An isoleucine on one strand of the target, a CheW-like domain-containing protein from Campylobacterales, offered a binder two things at once: a backbone available for hydrogen bonding and a hydrophobic side chain to cover. A 79-residue minibinder lying across this site was mutated stepwise, and each variant was compared with the best design so far, termed the reference. All structures were generated by modelling, and every effect on binding was predicted from them rather than measured.

The target sequence was: MEDYIIFTIGDNYYALSVASIQRIIQVPSVTAIPNAHPMVEGMMSYEDRVIKVANFRAMMGMESFEESATGKSQKLLIYQTENAFFGIKVDQIEDIKSLDCSTLKHVDRLEANVSFVEMNGVIEIDDKLVNVIKSVTLPMKEREYNGNINGE

The starting binder was: MANKQVEMKIADNVYGALRISEKGSALLIIRYEDPDDPDDFEKELIPVELESEDGNRYTVKTKSGERLTFTAIKKRRLN

Here is the predicted structure of the unmutated complex.
Amino acid sequence: MEDYIIFTIGDNYYALSVASIQRIIQVPSVTAIPNAHPMVEGMMSYEDRVIKVANFRAMMGMESFEESATGKSQKLLIYQTENAFFGIKVDQIEDIKSLDCSTLKHVDRLEANVSFVEMNGVIEIDDKLVNVIKSVTLPMKEREYNGNINGE
Amino acid sequence: MANKQVEMKIADNVYGALRISEKGSALLIIRYEDPDDPDDFEKELIPVELESEDGNRYTVKTKSGERLTFTAIKKRRLN
Repeated sequence: MEDYIIFTIGDNYYALSVASIQRIIQVPSVTAIPNAHPMVEGMMSYEDRVIKVANFRAMMGMESFEESATGKSQKLLIYQTENAFFGIKVDQIEDIKSLDCSTLKHVDRLEANVSFVEMNGVIEIDDKLVNVIKSVTLPMKEREYNGNINGE
Repeated sequence: MANKQVEMKIADNVYGALRISEKGSALLIIRYEDPDDPDDFEKELIPVELESEDGNRYTVKTKSGERLTFTAIKKRRLN
């Protein structure tokens, strides 16, 4: 059993391990980044740092959702793991629950989404299908690495 | 093993709730009210671990290791 934060984006329910979430805040202004990777929505200030905000809808293959659930305050998950530190916009935070990952139904992911969002599986909770996420990866602009500079 | 929520007043215009899972992980929900506009508030949710519960006194620990202690003014079981 591990603890998960359950949240919504549109009509869909998701869960992320509580261990991967540093904090949840109200969404500040998100600034678009010219020439950003399609899976990057933009950037924002957080604790005197600038972090990226994931385009989670694109990662999950959702339709472009131009209108937020206006009249409902969106939340921003500060997603932090050993290899990640970025924001994820979500609509509502539903609950914190203990889930047994050994009981999840395995779901093969769509081809386009596999490289950015890894799923643990799905589970039904209170007549709702909850998509349990294992990890989210935010692409970075590839830097060319030249390991041969001075004949070392 | 039951989920529950405890509520507290942290300071003037600062209210909190602690939503506790079966395993002792909890979500600390902090509401910062604006006294000049009571309909306008900031809300912050912080994952914490419940370290102790002694009557109405609760001690939680953040991921950075900071400990917070507060006294609940209201308790309720969830579901």

The isoleucine, target Ile24, paired with Leu45 on the binder's fourth strand. Polar contacts surrounded this pairing: binder Glu44 and Arg19 formed salt bridges with target Arg23 and Asp95, respectively, while binder Ser21 and Ser25 hydrogen-bonded to target Asp3.

Aspartate in place of binder Lys63 was flagged as probably binding more loosely than the reference. From its loop, the lysine had hydrogen-bonded to the backbone of target Val18, Ala19 and Ile21, and the variant could not be placed reliably. A short, negative side chain presumably could not replace a long donor reaching toward backbone carbonyls.

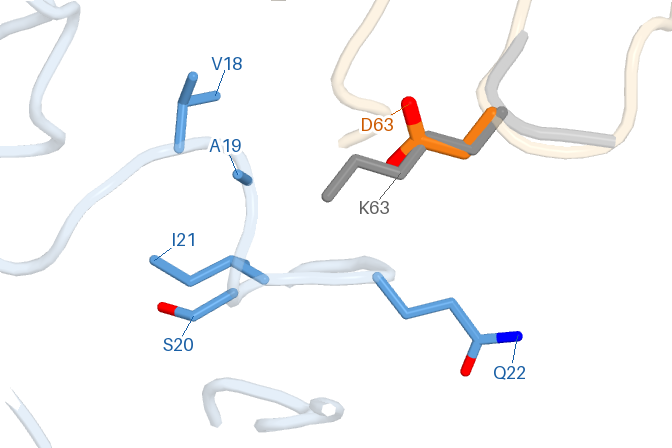
Aspartate (orange) in place of binder Lys63 (gray), overlaid on the earlier pose, with target Val18, Ala19 and Ile21 (blue). These views use one predicted model apiece and draw its polar contacts as dashes; a bond that most other predictions lack is treated as absent in the text.

With glutamate in place of binder Ala11 and arginine in place of Lys23, computed affinity improved over the reference. Position 11, on the first strand, made no persistent target contact either way. The loop arginine kept the lysine's packing and backbone hydrogen bond at target Met1 and also reached target Ser98, although binder Lys43 lost its backbone hydrogen bond to target Gln26. The broader guanidinium group may have helped, but neither mutation was isolated. Both were carried forward.

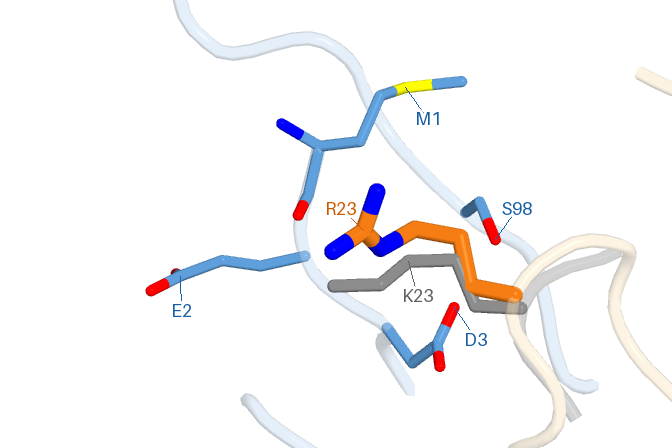
Arginine in place of binder Lys23, with target Met1, Asp3 and Ser98.

The predicted effect of tyrosine in place of binder Leu45 was strongly negative. Besides pairing with the target backbone, the leucine had nestled against target Ile24, Lys75 and Ile93. No dependable arrangement emerged with tyrosine, suggesting that this version of the binder accommodated the larger ring poorly.

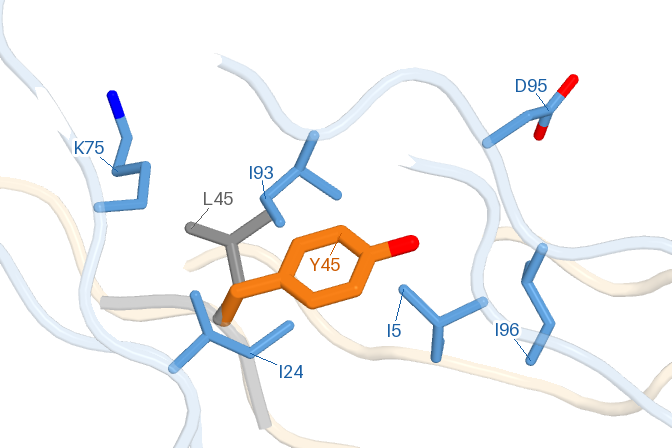
Tyrosine in place of binder Leu45, overlaid on the earlier pose, with target Ile24, Lys75 and Ile93.

As long as it carried tryptophan in place of Pro47, the binder was expected to fall far short of the reference. The fourth-strand proline had rested against target Val18, Ile21 and Gln22, whereas the variant's placement was uncertain. A surface suited to a compact ring probably left too little room for an indole.

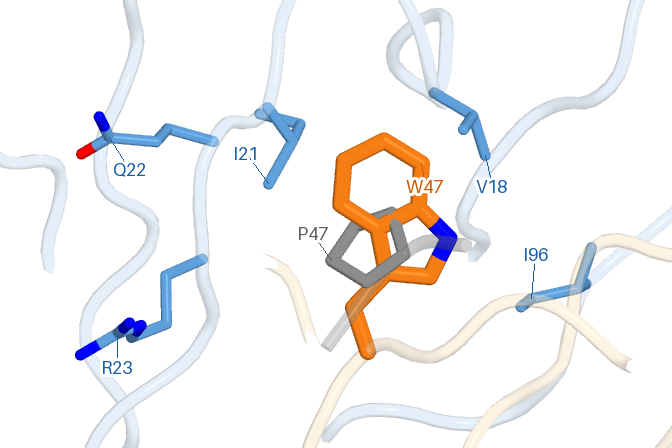
Tryptophan in place of binder Pro47, with target Val18, Ile21 and Gln22.

When glutamine was introduced in place of binder Glu44, the computed verdict was impairment. The glutamate had lain against target Arg23 in a salt bridge, and the variant yielded no convincing complex. Since glutamine preserves size while removing charge, electrostatic attraction appeared to matter here.

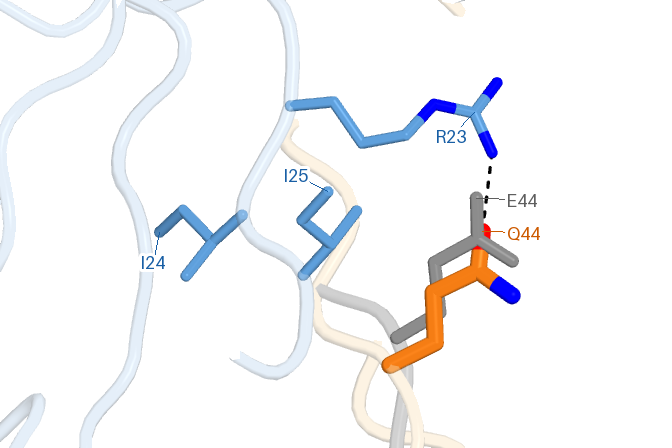
Glutamine in place of binder Glu44, with target Arg23, Ile24 and Ile25.

Arginines in place of binder Met1 and Ala26 amounted to a large predicted impairment. The terminal methionine had held no lasting contact, and the third-strand alanine had only grazed target Ile96. The variant found no settled position, perhaps because a long, charged side chain crowded that hydrophobic spot, though the mutations were not separated.

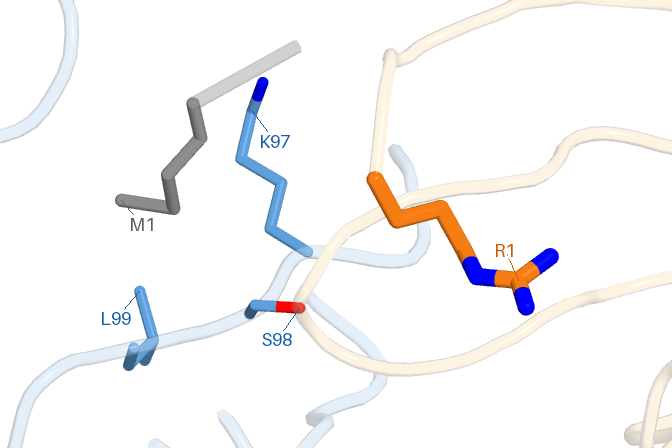
Arginine in place of binder Met1, overlaid on the earlier pose, with target Lys97, Ser98 and Leu99.

Valine in place of binder Glu22 was flagged as much looser in predicted binding. This loop glutamate had merely brushed target Met1 and Ser98, yet the variant could not be positioned with confidence. Such slight contacts did not explain so large a loss.

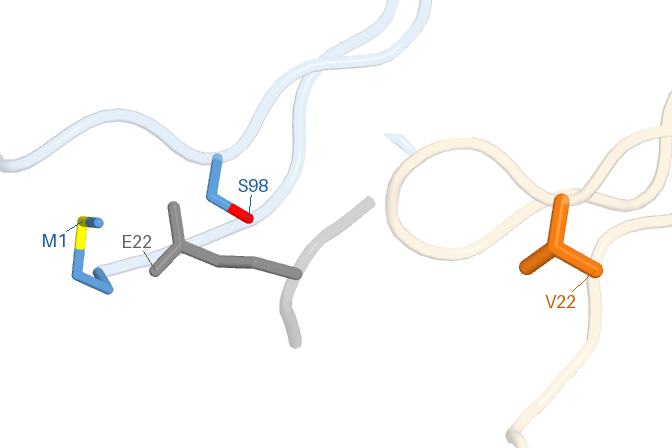
Valine in place of binder Glu22, overlaid on the earlier pose, with target Met1 and Ser98.

In silico, tyrosine in place of binder Lys43 left affinity on par with the reference. The fourth-strand lysine had scarcely reached target Gln26, whereas the tyrosine lay against target Ile24 and paired with its backbone. The binder sat differently, however, so these contacts probably represented an exchange rather than an addition. The mutation was not retained.

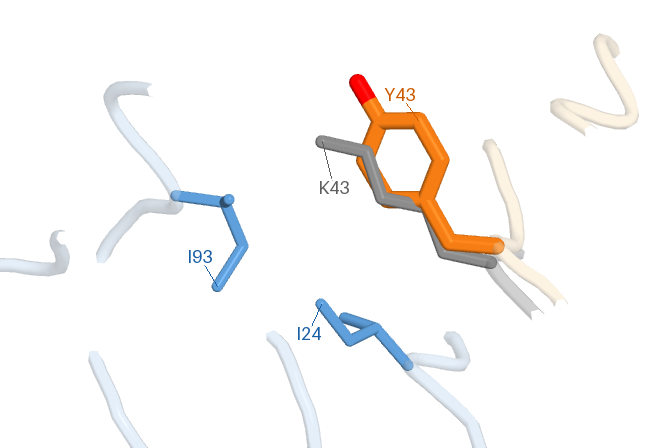
Tyrosine in place of binder Lys43, the old binder overlaid on the new pose, with target Ile24 and Ile93.

With alanine in place of binder Arg23 and phenylalanine in place of Leu27, the variant was expected to underperform the reference. The arginine had engaged target Met1 and Ser98, and the third-strand leucine had covered target Ile5 and Ile96. No reliable complex resulted; lost reach in the loop, excess bulk on the strand, or both could have been responsible.

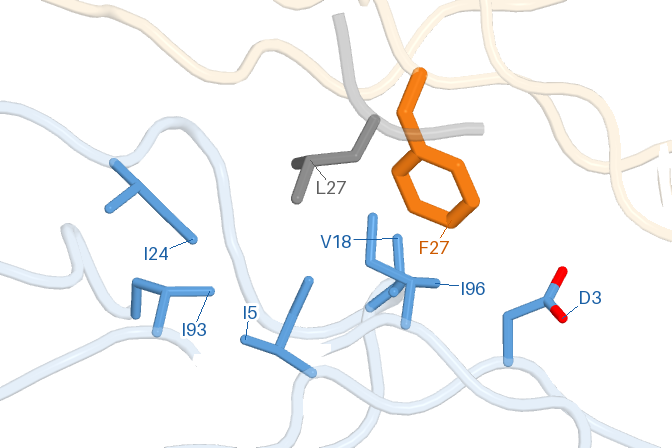
Phenylalanine in place of binder Leu27, with target Ile5, Ile24 and Ile96.

Introducing aspartate in place of binder Asn3 and phenylalanine in place of Arg19 brought a prediction of weaker binding. The first-strand asparagine had skimmed target Ile96 and Lys97, while the second-strand arginine had leaned on target Ile96 and formed the salt bridge with Asp95. The variant's placement was doubtful. Losing that charge pair was a plausible cause, though not an isolated one.

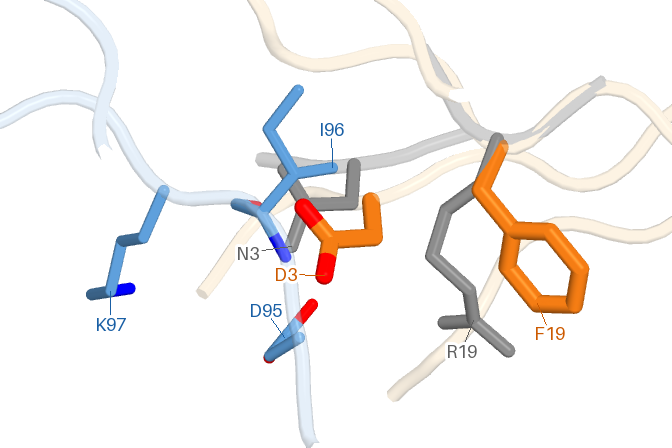
Phenylalanine in place of binder Arg19 and aspartate in place of Asn3, with target Asp95, Ile96 and Lys97.

Lysines in place of binder Asn3 and Glu44 were modelled as a probable impairment. The binder adopted another orientation, in which Lys3 had no regular partner and Lys44 lay against target Arg23. Like charges thus replaced a salt bridge, which agreed with the glutamine result, although Lys3 may also have contributed.

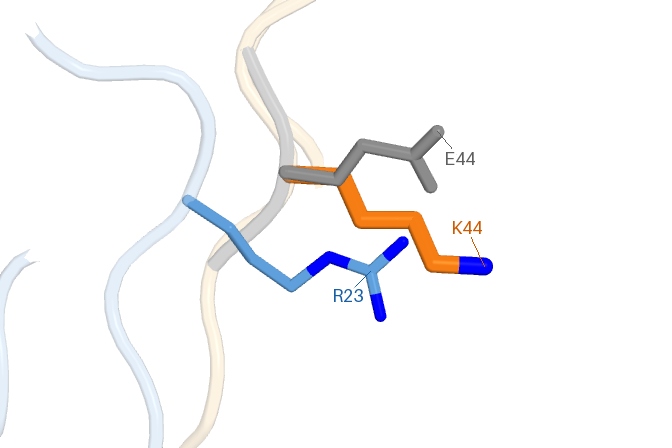
Lysine in place of binder Glu44, the old binder overlaid on the new pose, with target Arg23.

Glycine in place of binder Glu22 and methionine in place of Ala26 were flagged as far looser in computed binding. Both original residues had made only marginal contact, yet no trustworthy arrangement remained. Glycine may have slackened the loop, or methionine may have crowded target Ile96; each position had already figured in a large loss.

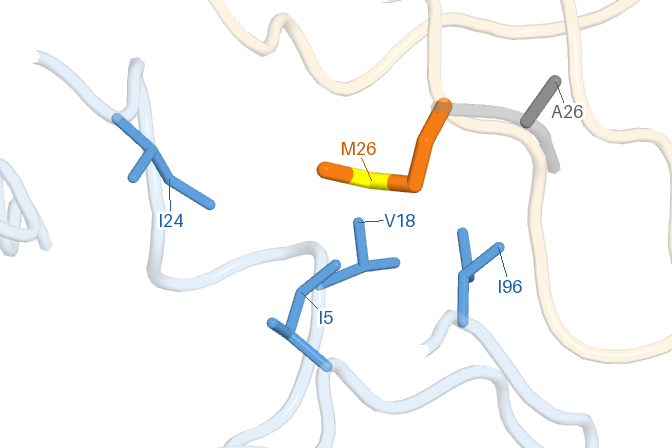
Methionine in place of binder Ala26, overlaid on the earlier pose, with target Ile5, Val18 and Ile96.

With glutamate in place of binder Ser25 and phenylalanine in place of Leu45, affinity declined in silico. The third-strand serine had hydrogen-bonded to target Asp3, the leucine had covered the patch around target Ile24, and the variant lacked a well-defined position. An acid facing an aspartate would probably be repelled, but the ring could equally have been at fault.

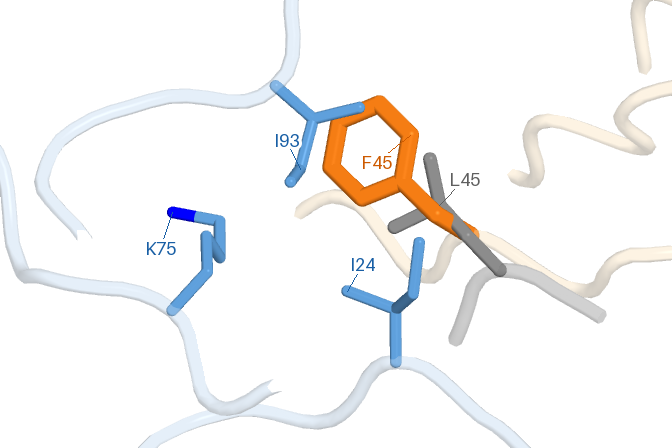
Phenylalanine in place of binder Leu45, with target Ile24, Lys75 and Ile93.

The predicted effect of tyrosines in place of binder Glu42 and Leu45 was positive. On the fourth strand, Tyr42 lay against target Gln26, where the glutamate had made no sustained contact. Tyr45 preserved the backbone pairing with target Ile24 and the packing against Ile24, Lys75 and Ile93. Because Tyr45 alone had fared so poorly, its value evidently depended on Tyr42, which perhaps steadied the strand but was never tested alone. Both entered the reference.

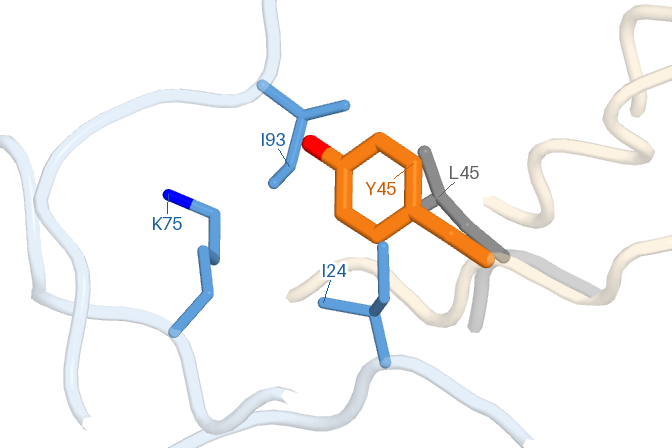
Tyrosine in place of binder Leu45, with target Ile24, Lys75 and Ile93.

Carrying glutamate in place of Asn3, leucine in place of Lys43 and glutamate in place of Leu68, the binder was expected to outbind the reference. Position 3, previously without a stable partner, gained a salt bridge with target Lys97. Position 43 still only grazed target Ile24, Ile25 and Gln26, and position 68, on the sixth strand, remained unengaged; binder Pro47 also regained contact with target Val18. The new charge pair offered the simplest explanation, but credit could not be apportioned. All three mutations were kept.

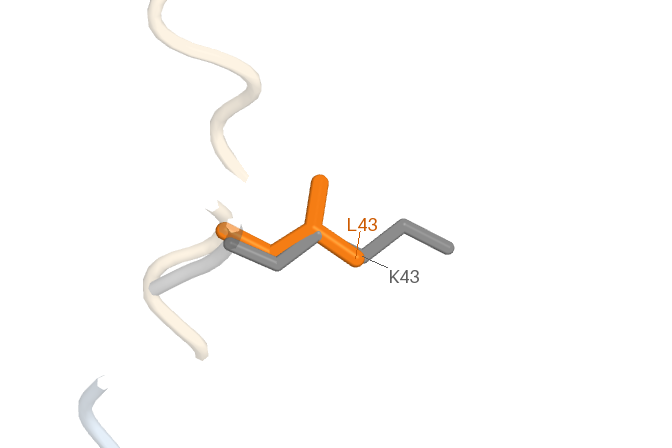
Leucine in place of binder Lys43, with no target residue near enough to be drawn.

When alanine was introduced in place of binder Val6, the computed verdict was improvement. Neither residue at this first-strand position consistently touched the target, so contacts did not account for the gain. The variant became the reference.

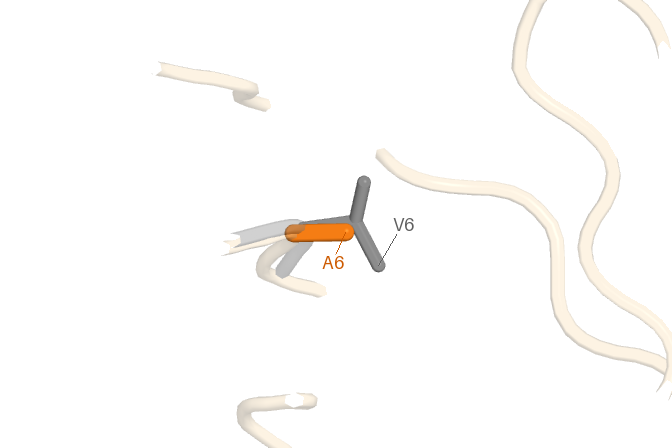
Alanine in place of binder Val6, with no target residue near enough to be drawn.

Methionine in place of binder Tyr45 registered as a large predicted impairment. The binder shifted, and the methionine lay among target Ile5, Val18, Ile21 and Ile24, without the backbone pairing or the contacts with target Lys75 and Ile93. Hydrophobicity alone apparently could not hold the strand in register.

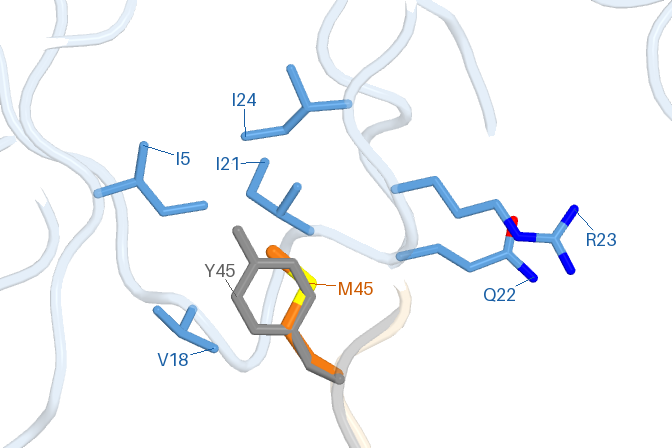
Methionine in place of binder Tyr45, the old binder overlaid on the new pose, with target Ile5, Val18, Ile21 and Ile24.

Phenylalanine in place of binder Tyr45 was flagged as much looser in modelled binding. The binder again moved and lost the backbone pairing at this position, the ring settling among target Ile5, Val18, Ile21, Ile24 and Ile96. Only a hydroxyl had been removed. That polar tip may have favored the location beside target Lys75 over a wholly hydrophobic one, although no hydrogen bond from it was seen.

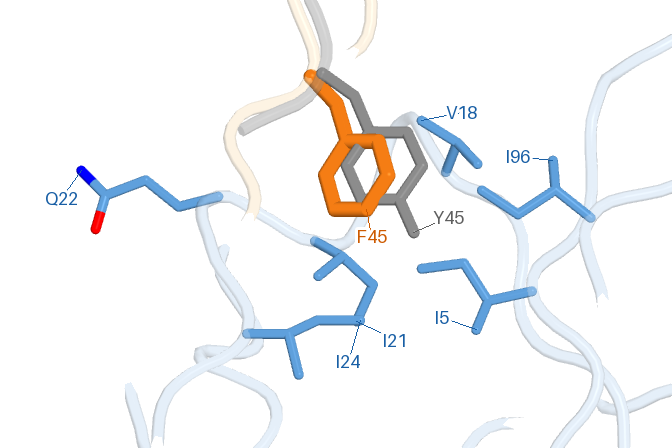
Phenylalanine in place of binder Tyr45, the old binder overlaid on the new pose, with target Ile5, Val18, Ile24 and Ile96.

The best design overall therefore carried Glu3, Ala6, Glu11, Arg23, Tyr42, Leu43, Tyr45 and Glu68. It was predicted to bind far better than the starting binder, through a confidently modelled interface.

Its sequence was: MAEKQAEMKIEDNVYGALRISERGSALLIIRYEDPDDPDDFYLEYIPVELESEDGNRYTVKTKSGERETFTAIKKRRLN

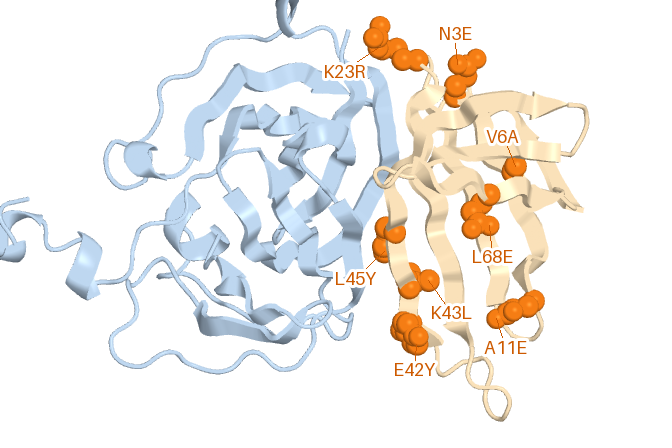
The final complex, with the target in pale blue, the binder in pale orange and side chains differing from the start as orange spheres.

Taken together, the predictions favored a binder strand paired with target Ile24 through position 45, with tyrosine there provided that Tyr42 was present beside target Gln26. They favored modest hydrophobic side chains nearby: binder Leu27 against target Ile5 and Ile96, Pro47 against target Val18, Ile21 and Gln22, and alanine at position 26. Around these, the preferred design matched charges, with binder Glu44 facing target Arg23, Arg19 facing target Asp95 and, less certainly, Glu3 near target Lys97, a bridge absent from the final model. Binder Ser21 and Ser25 supplied small hydrogen-bond donors to target Asp3, while binder Lys63 and Arg23 supplied long ones to the target backbone.

The predictions disfavored neutralizing binder Glu44, reversing the charge of Lys63, placing tryptophan at position 47 or valine at position 22, and exchanging an established Tyr45 for a purely hydrophobic residue. Larger side chains at binder positions 25, 26 and 27 also appeared best avoided, although that evidence came only from combined mutations.